# Reading a nanobody interface with CutA

The target was CutA, a bacterial divalent-cation tolerance protein. Its binding site spanned two helices, several strands and the neighbouring loops.

Target sequence: MSHSTRMLFCTCGDEQEASALAHYLIEEKLAACVNIIPKVQSVYEWNGKVESDTELLLIIKTSKLKLQSLKDAIKQKHSYDSPELISFKIDDGLPEYLSWIEAQTK

Starting nanobody (VHH): DVQLVESGGGLVQPGGSLRLSCAASGRRLGKAALGWFRQAPGKEREFIGAILVAYDETYYALSEKGRFTISRDNSKNTLYLQMNSLRPEDTAVYYCAARVRRFEGESDFNYWGQGTLVTVSS

Here is the predicted structure of the unmutated complex.
């Protein structure tokens, strides 16, 4: 059974960057799979004002082994100075799928 | 700040080729998109394509495939547009542009060169 897989959320400002980052993470074995969800509306407060932007959401599946390298790579590659990047432990799932995530991120 | 200087425009016969250059300098170019636009007389500015510098990856407007190629010299921050099989309809001022963003919501190309004229005629 898999016991050290992670799911991360990361947003990108446009489709070209979202695709480029996703492919880079897979090619470098930093992630096993990246889902790209278009047309995510981001609502937040900035400088005292509520702002709204349209972005894309990347759902990134990786292993604990690659988590720090993944975060470092996104910080280096992402166009934003402080991109949204948060991590979740995957509590459970189909064992073969979780094992595949670990195998793809060795 | 970012500075962009185009060169290489001129007169060319239909069917000919031309390579435009854009010398780019400034901060944060390593995370920028560097692109080419053109504007024919009486028309709106048209996106041709761009390169995402951090990924060394190009993309093109949906309507523009096969005749134009974008490339970059990574050591000199020079962007190129190779134009082949030129047609009179390609006559336009060609602009180099950069999209340098620091925060969410900054999606537009925000630095522009002065443009270089390409004329395609017999």
């Amino acid at each position: 059974m898999s016991h050290s897989t992670r799911m991360l959320f990361c947003t990108c400002g446009d489709e070209q960057e979202a695709s480029a980052l996703a492919h880079y993470l897979i090619e470098e074995k930093l992630a096993a799979c990246v889902n790209i969800i278009p047309k995510v509306q981001s609502v937040y407060e900035w400088n005292g004002k509520v702002e709204s932007d349209t972005e894309l959401l990347l759902i990134i599946k990786t292993s604990k082994l690659k988590l720090q390298s993944l975060k470092d790579a996104i910080k280096q590659k992402h166009s934003y100075d402080s991109p949204e990047l948060i991590s979740f432990k995957i509590d459970d799932g189909l064992p073969e799928y979780l094992s595949w995530i670990e195998a793809q991120t060795k | 700040d970012v500075q962009l200087v185009e060169s290489g425009g001129g007169l060319v016969q239909p069917g000919g080729s031309l390579r435009l250059s854009c010398a780019a300098s400034g901060r944060r170019l390593g995370k920028a998109a560097l692109g080419w636009f053109r504007q024919a007389p009486g028309k709106e500015r048209e996106f041709i394509g761009a390169i995402l510098v951090a990924y060394d990856e190009t993309y093109y407007a949906l309507s523009e495939k096969g005749r134009f190629t974008i490339s970059r010299d990574n050591s000199k921050n020079t962007l190129y547009l190779q134009m082949n099989s030129l047609r009179p309809e390609d006559t336009a001022v060609y602009y180099c542009a950069a999209r340098v963003r620091r925060f969410e919501g900054e999606s537009d190309f925000n630095y522009w060169g002065q443009g270089t004229l390409v004329t395609v005629s017999s």

Every structure and outcome here was computed, and none was checked by experiment. Residues are numbered sequentially along each chain, not by an antibody scheme. Each design was made from the best one so far, called the template.

## CDR3 and the target's loops

The first design combined K31→S in CDR1 with R101→F in CDR3. K31 had hydrogen-bonded to the target backbone at K75 and H78, while R101 had formed salt bridges with target D14 and E17 and a hydrogen bond with S79. Under these substitutions, predicted affinity fell sharply. The variant could not be placed reliably on CutA. Removing positive charge from an acidic site was a plausible cause, though neither substitution was isolated.

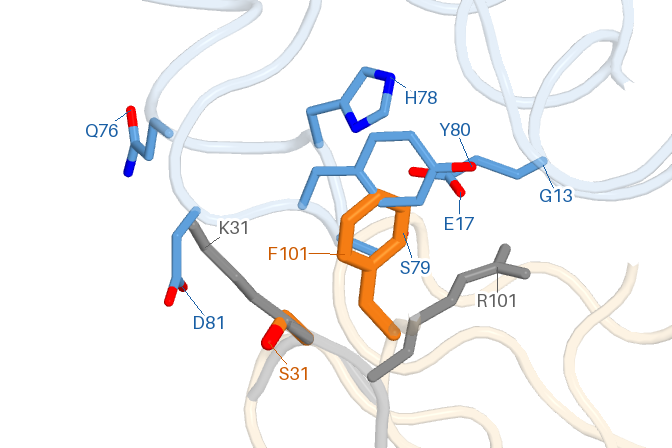
R101→F and K31→S laid onto the template's pose near target E17, H78 and S79, with old side chains gray, new ones orange and target residues blue. Here and below, any dashes link polar atoms that lie close in one sampled model; the discussion ignores those that don't recur across predictions.

The next design carried L52→F, R101→Q and G105→L. Alongside the salt bridges of R101, L52 had rested against target Q16, and G105 had grazed target D53 and Y80. The complex was predicted to bind far less tightly than the template. No dependable pose emerged. Glutamine could not supply arginine's charge, and the two larger side chains may have added crowding.

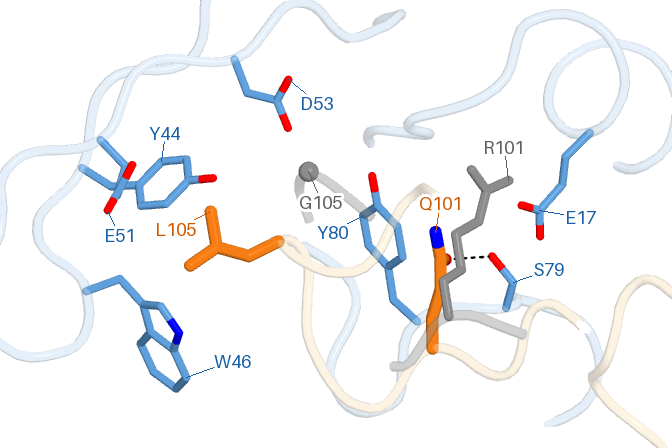
R101→Q and G105→L with target E17, Y44, D53 and Y80.

## CDR2 and the helical face

Y55→K replaced a tyrosine that had lain against target A20, L21, Y24 and K77 and hydrogen-bonded to the K77 backbone. In terms of predicted binding, this was a large step backward. The binding geometry became uncertain, probably because a charged group was poorly suited to this largely hydrophobic patch beside a target lysine.

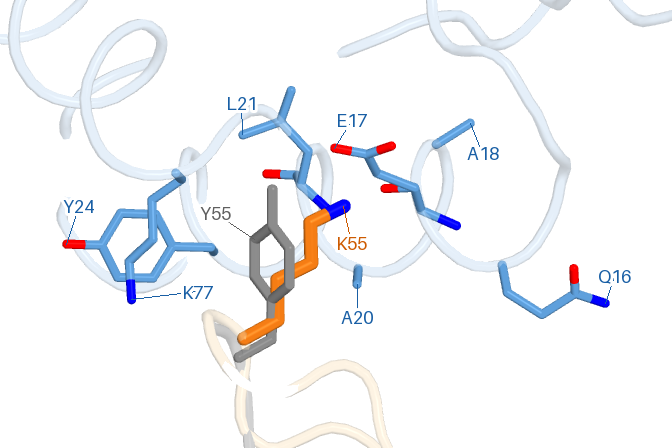
Y55→K laid onto the template's pose among target A20, L21, Y24 and K77.

A54→N, Y59→Q and F103→I came together. The A54 backbone had hydrogen-bonded to target K77, while Y59 and F103 had touched target Q16 and W46, respectively. Computed affinity dropped steeply, and no convincing arrangement was found. Either the loss of aromatic surface or the extra bulk at position 54 could have been responsible.

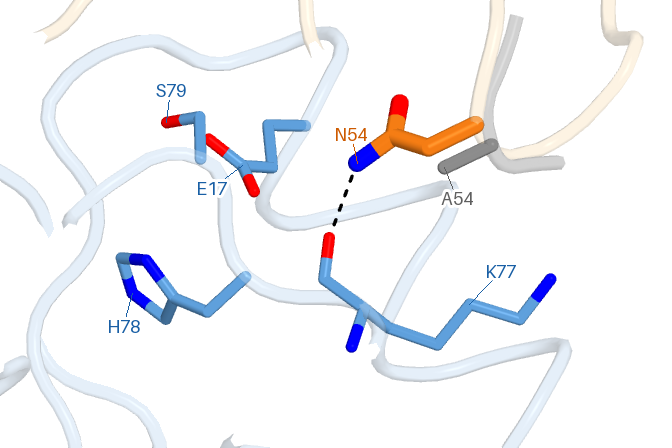
A54→N beside target E17, K77, H78 and S79.

## The acidic strands and nearby loops

E104→G removed a glutamate that had pressed against target E55 and Y80, with its charge close to those of D53, E55 and E84. The complex was predicted to bind more tightly than the starting design, and this variant became the template. Glycine only brushed the site, so the gain probably came from relieving repulsion. Elsewhere, binder Y55 exchanged its contact with target Y24 for a hydrogen bond to E17, and the binder's G105 backbone bonded to target D53.

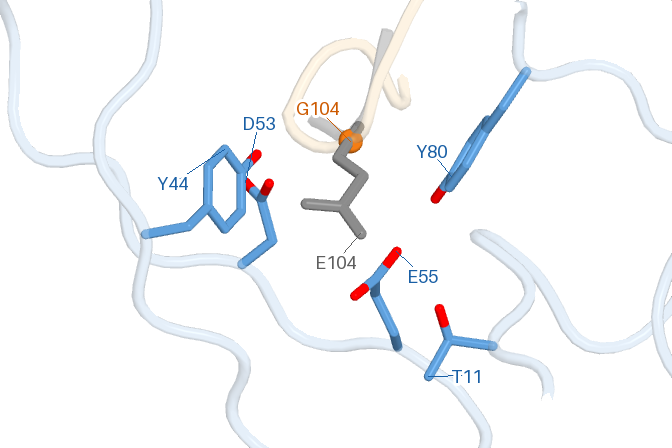
E104→G with target Y44, D53, E55 and Y80.

R99→E and G105→S altered the residues that had supplied a salt bridge to target D14 and that backbone bond to D53. For modelled binding, the pair was a step backward. E99 now faced a like charge in D14, and S105 merely skimmed target Y44 and D53. Binder R101 also lost its salt bridge to target E17 and hydrogen bond to S79, suggesting that the disturbance spread through CDR3.

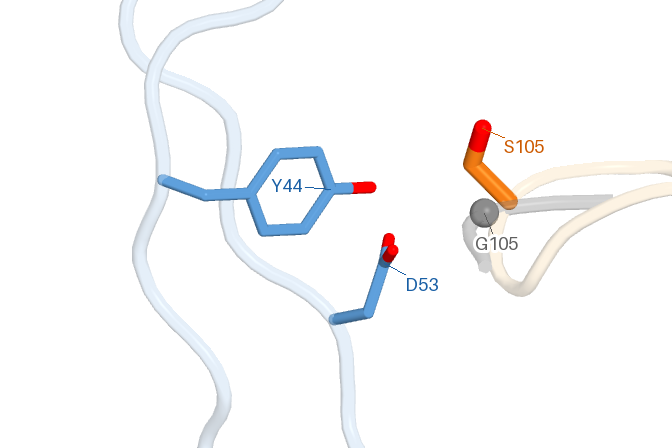
G105→S beside target Y44 and D53.

K31→R and R101→K exchanged one basic residue for the other. K31 had bonded to the target backbone at K75 and H78, and R101 had engaged target G13, D14, E17, S79 and Y80. Under the exchange, predicted affinity went far down. R31 bonded to the target backbone at H78 and Y80 and paired with D81, but K101 made only glancing contacts. Losing the network around arginine's broad guanidinium group seemed the likelier cause.

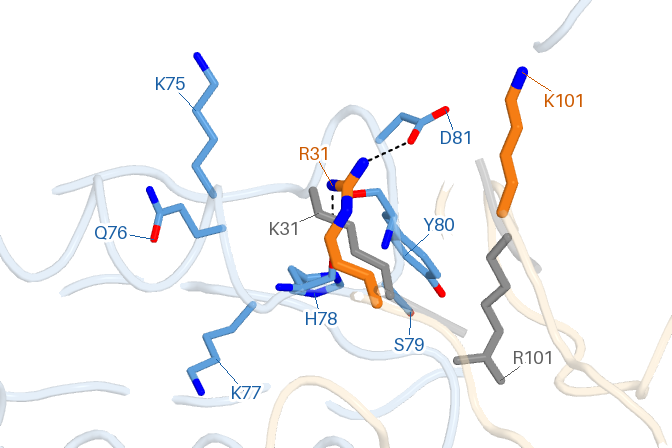
K31→R and R101→K near target K75, H78, S79, Y80 and D81.

## Across the helices and strands

Y55→L, R102→Y and G104→K were introduced together. Y55 had contacted target E17, A20, L21 and K77, R102 had paired backbone to backbone with target D81, and G104 had scarcely reached the strands. The modelled complex bound more tightly than the template, and all three substitutions were carried forward.

K104 formed salt bridges with target E55 and E84 and hydrogen bonds with T11 and, through its backbone, Y44. L55 covered the hydrophobic patch, including target Y24, and Y102 kept the backbone bond. A positive charge among the target's acids was an attractive explanation, but its share of the gain could not be separated.

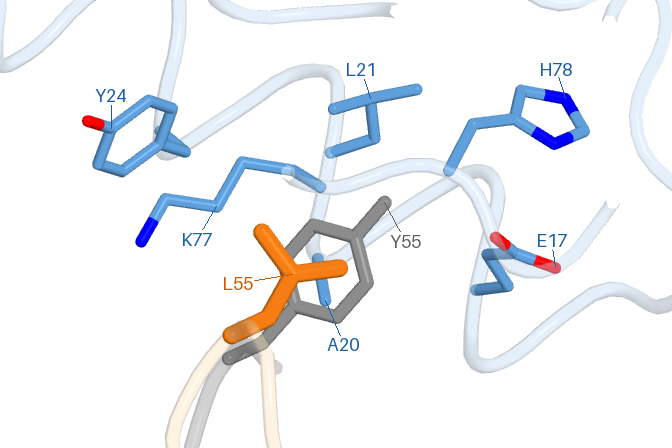
Y55→L among target E17, A20, L21, Y24 and K77.

F103→L replaced a ring that had rested against target Y44 and W46. In terms of predicted binding, it was a setback. Leucine reached only W46, and binder Y102 lost its backbone bond to target D81, although binder G105 gained one to target Y80. The ring probably spanned both aromatic residues better and helped position the adjacent backbone.

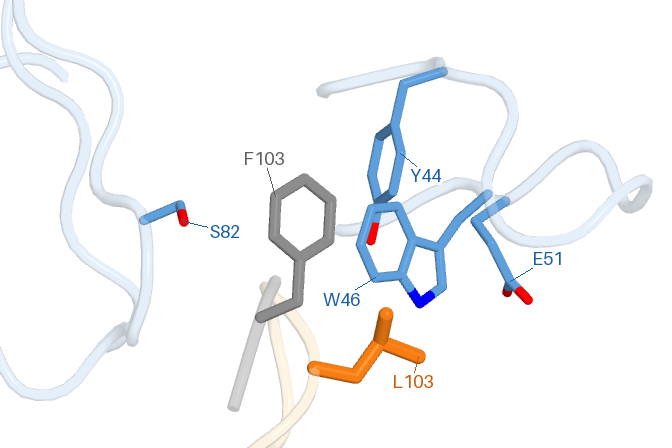
F103→L beside target Y44 and W46.

L55→F and K104→R changed the leucine on the helical patch and the lysine paired with target E55 and E84. Under these substitutions, predicted affinity went up, and the design became the template. F55 touched the same residues as leucine had, and R104 kept the salt bridges and the bond to target T11. Binder G105 gained a backbone bond to target Y80, while contacts including position 104's backbone bond to target Y44 disappeared. The contacts alone did not explain the gain, though the larger, flatter groups may have fitted more closely.

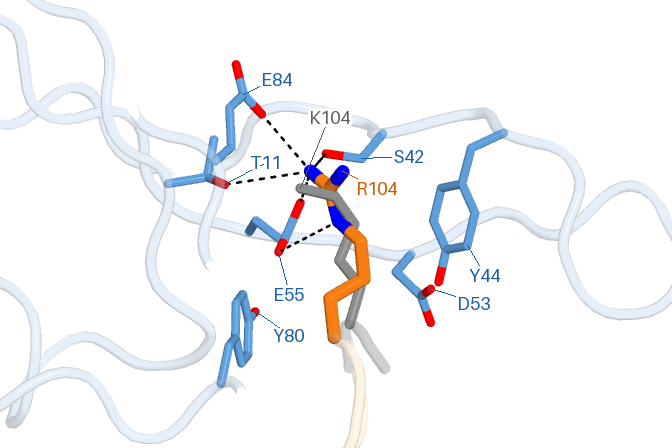
K104→R with target T11, Y44, E55, Y80 and E84.

## CDR1 and the loop around target D81

K31→R was then made alone, replacing the lysine bonded to the target backbone at K75 and H78. The complex was predicted to bind about as tightly as the template, which was retained. R31 bonded to the target backbone at H78 and Y80 and formed a salt bridge with D81, apparently an even trade. This pointed to R101→K as the costly half of the earlier exchange, although the template had since changed.

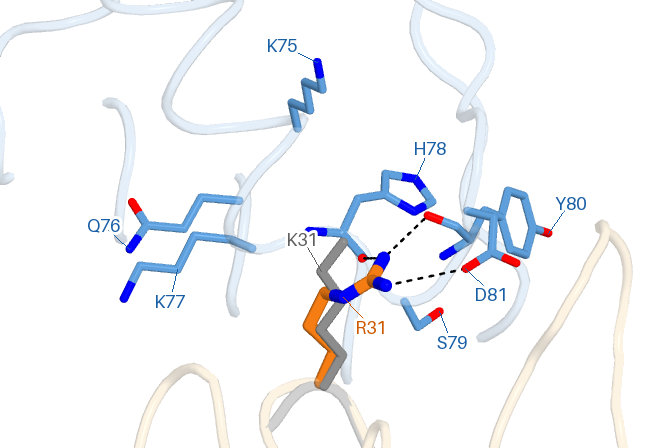
K31→R beside target K75, K77, H78, Y80 and D81.

Another design combined R28→G, E57→T and Y102→R. R28 had formed a salt bridge with target D81, E57 had hardly touched target A20, and Y102 had bonded to the D81 backbone. For computed binding, this was a step down. G28 made no lasting contact, T57 stayed peripheral, and R102 kept the backbone bond. The missing salt bridge was a likely contributor, but binder F103 also lost target Y44, and binder G105 lost its bond to target Y80.

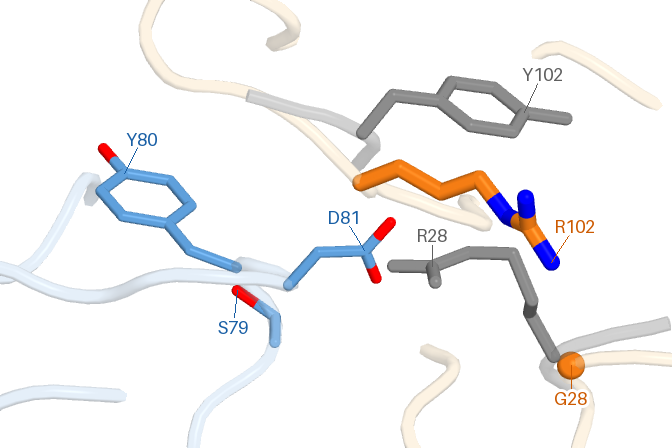
Y102→R and R28→G near target S79, Y80 and D81.

## Around target Q16 and the CDR3 contacts

L52→G, F55→H and G105→N changed residues that had met target Q16, the helical patch and target Y80, respectively. Under the combination, expected affinity fell greatly. With no trustworthy pose, the cause remained open: CDR2 had lost hydrophobic surface, and CDR3 had lost a glycine that may have allowed a close approach.

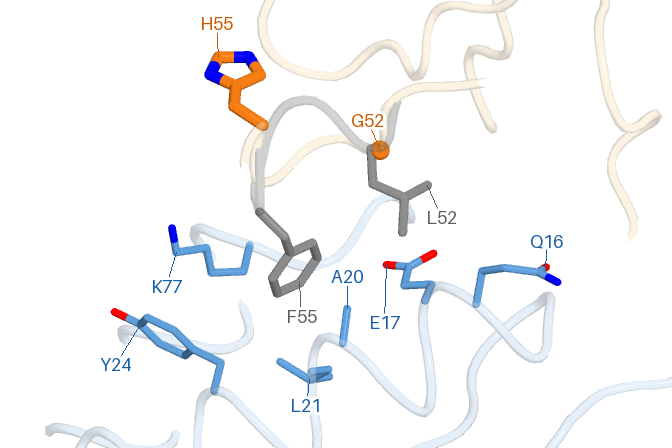
F55→H and L52→G laid onto the template's pose near target Q16, A20, L21 and Y24.

Y59→S shortened a side chain that had leaned on target Q16. The complex was predicted to bind less tightly than the template. Serine still touched Q16, and binder L52 and E57 gained contacts with target E17 and A20, so the contacts gave no clear explanation. The ring may simply have buried more surface.

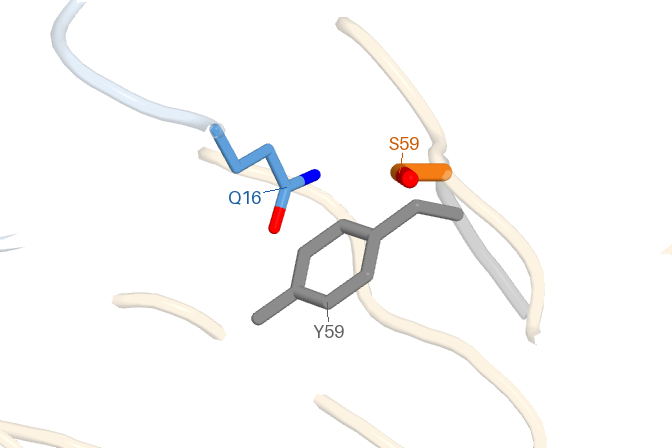
Y59→S beside target Q16.

L52→E, A54→Q and R104→N came as a set. L52 had touched target Q16, A54 had sat against target K77, and R104 had paired with target E55 and E84. In terms of predicted binding, the set was a major step backward. No reliable complex was obtained. Asparagine could not form those salt bridges, and the added acid at position 52 or bulk at 54 may have compounded the loss.

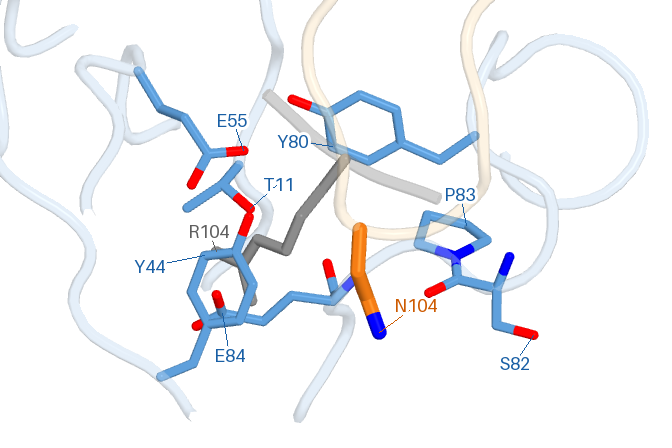
R104→N laid onto the template's pose among target T11, Y44, E55, Y80 and E84.

R101→K was paired with G105→D. R101 had hydrogen-bonded to target G13 and S79 besides pairing with D14 and E17, and the G105 backbone had bonded to target Y80. Under this pair, modelled affinity dropped sharply. K101 kept the salt bridges but lost the hydrogen bonds, D105 sat near the like charge of target E51, and binder Y102 lost its backbone bond to target D81. Both repulsion and poorer hydrogen bonding may have contributed.

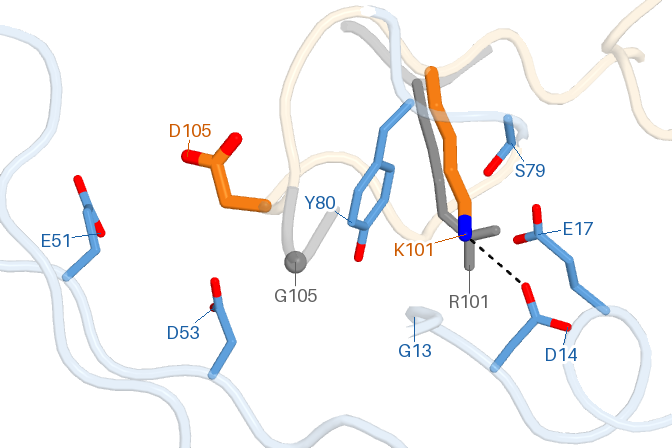
R101→K and G105→D with target G13, D14, E17, E51 and S79.

## The interface as a whole

The best design carried Y55→F, R102→Y and E104→R relative to the start. It was predicted to bind far better than the starting nanobody, with a confidently modelled interface.

Final sequence: DVQLVESGGGLVQPGGSLRLSCAASGRRLGKAALGWFRQAPGKEREFIGAILVAFDETYYALSEKGRFTISRDNSKNTLYLQMNSLRPEDTAVYYCAARVRYFRGESDFNYWGQGTLVTVSS

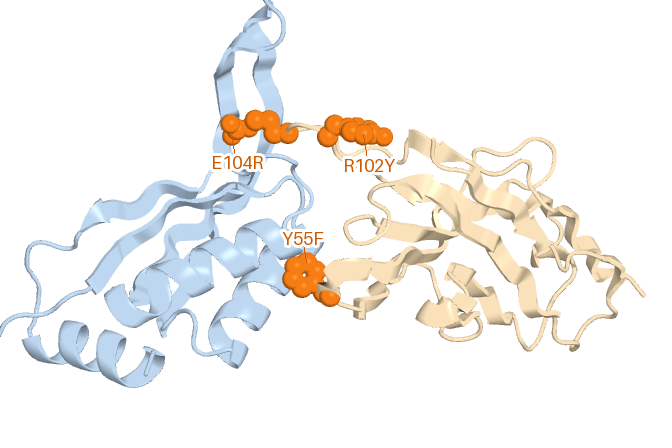
The final complex, with CutA pale blue, the nanobody pale orange and the side chains that differ from the start as orange spheres.

The predictions favored a binder that met CutA's acids with positive charge: R99 and R101 at target D14, R101 also at E17, R28 at target D81, and arginine or lysine at position 104 facing target E55 and E84. Every design that replaced R101 fared far worse, even with lysine, though each carried other substitutions too. Binder position 31 accepted either lysine or arginine, and position 102 bonded through its backbone with either tyrosine or arginine.

They also favored a hydrophobic side chain at binder position 55 against the helices, phenylalanine at 103 against target Y44 and W46, and tyrosine at 59 against target Q16. Keeping binder L52, A54 and G105 looked prudent, on the evidence of combined substitutions only. The features to avoid were acidic side chains at binder positions 99, 104 and 105, lysine on the hydrophobic patch, and smaller replacements for the rings at 59 and 103.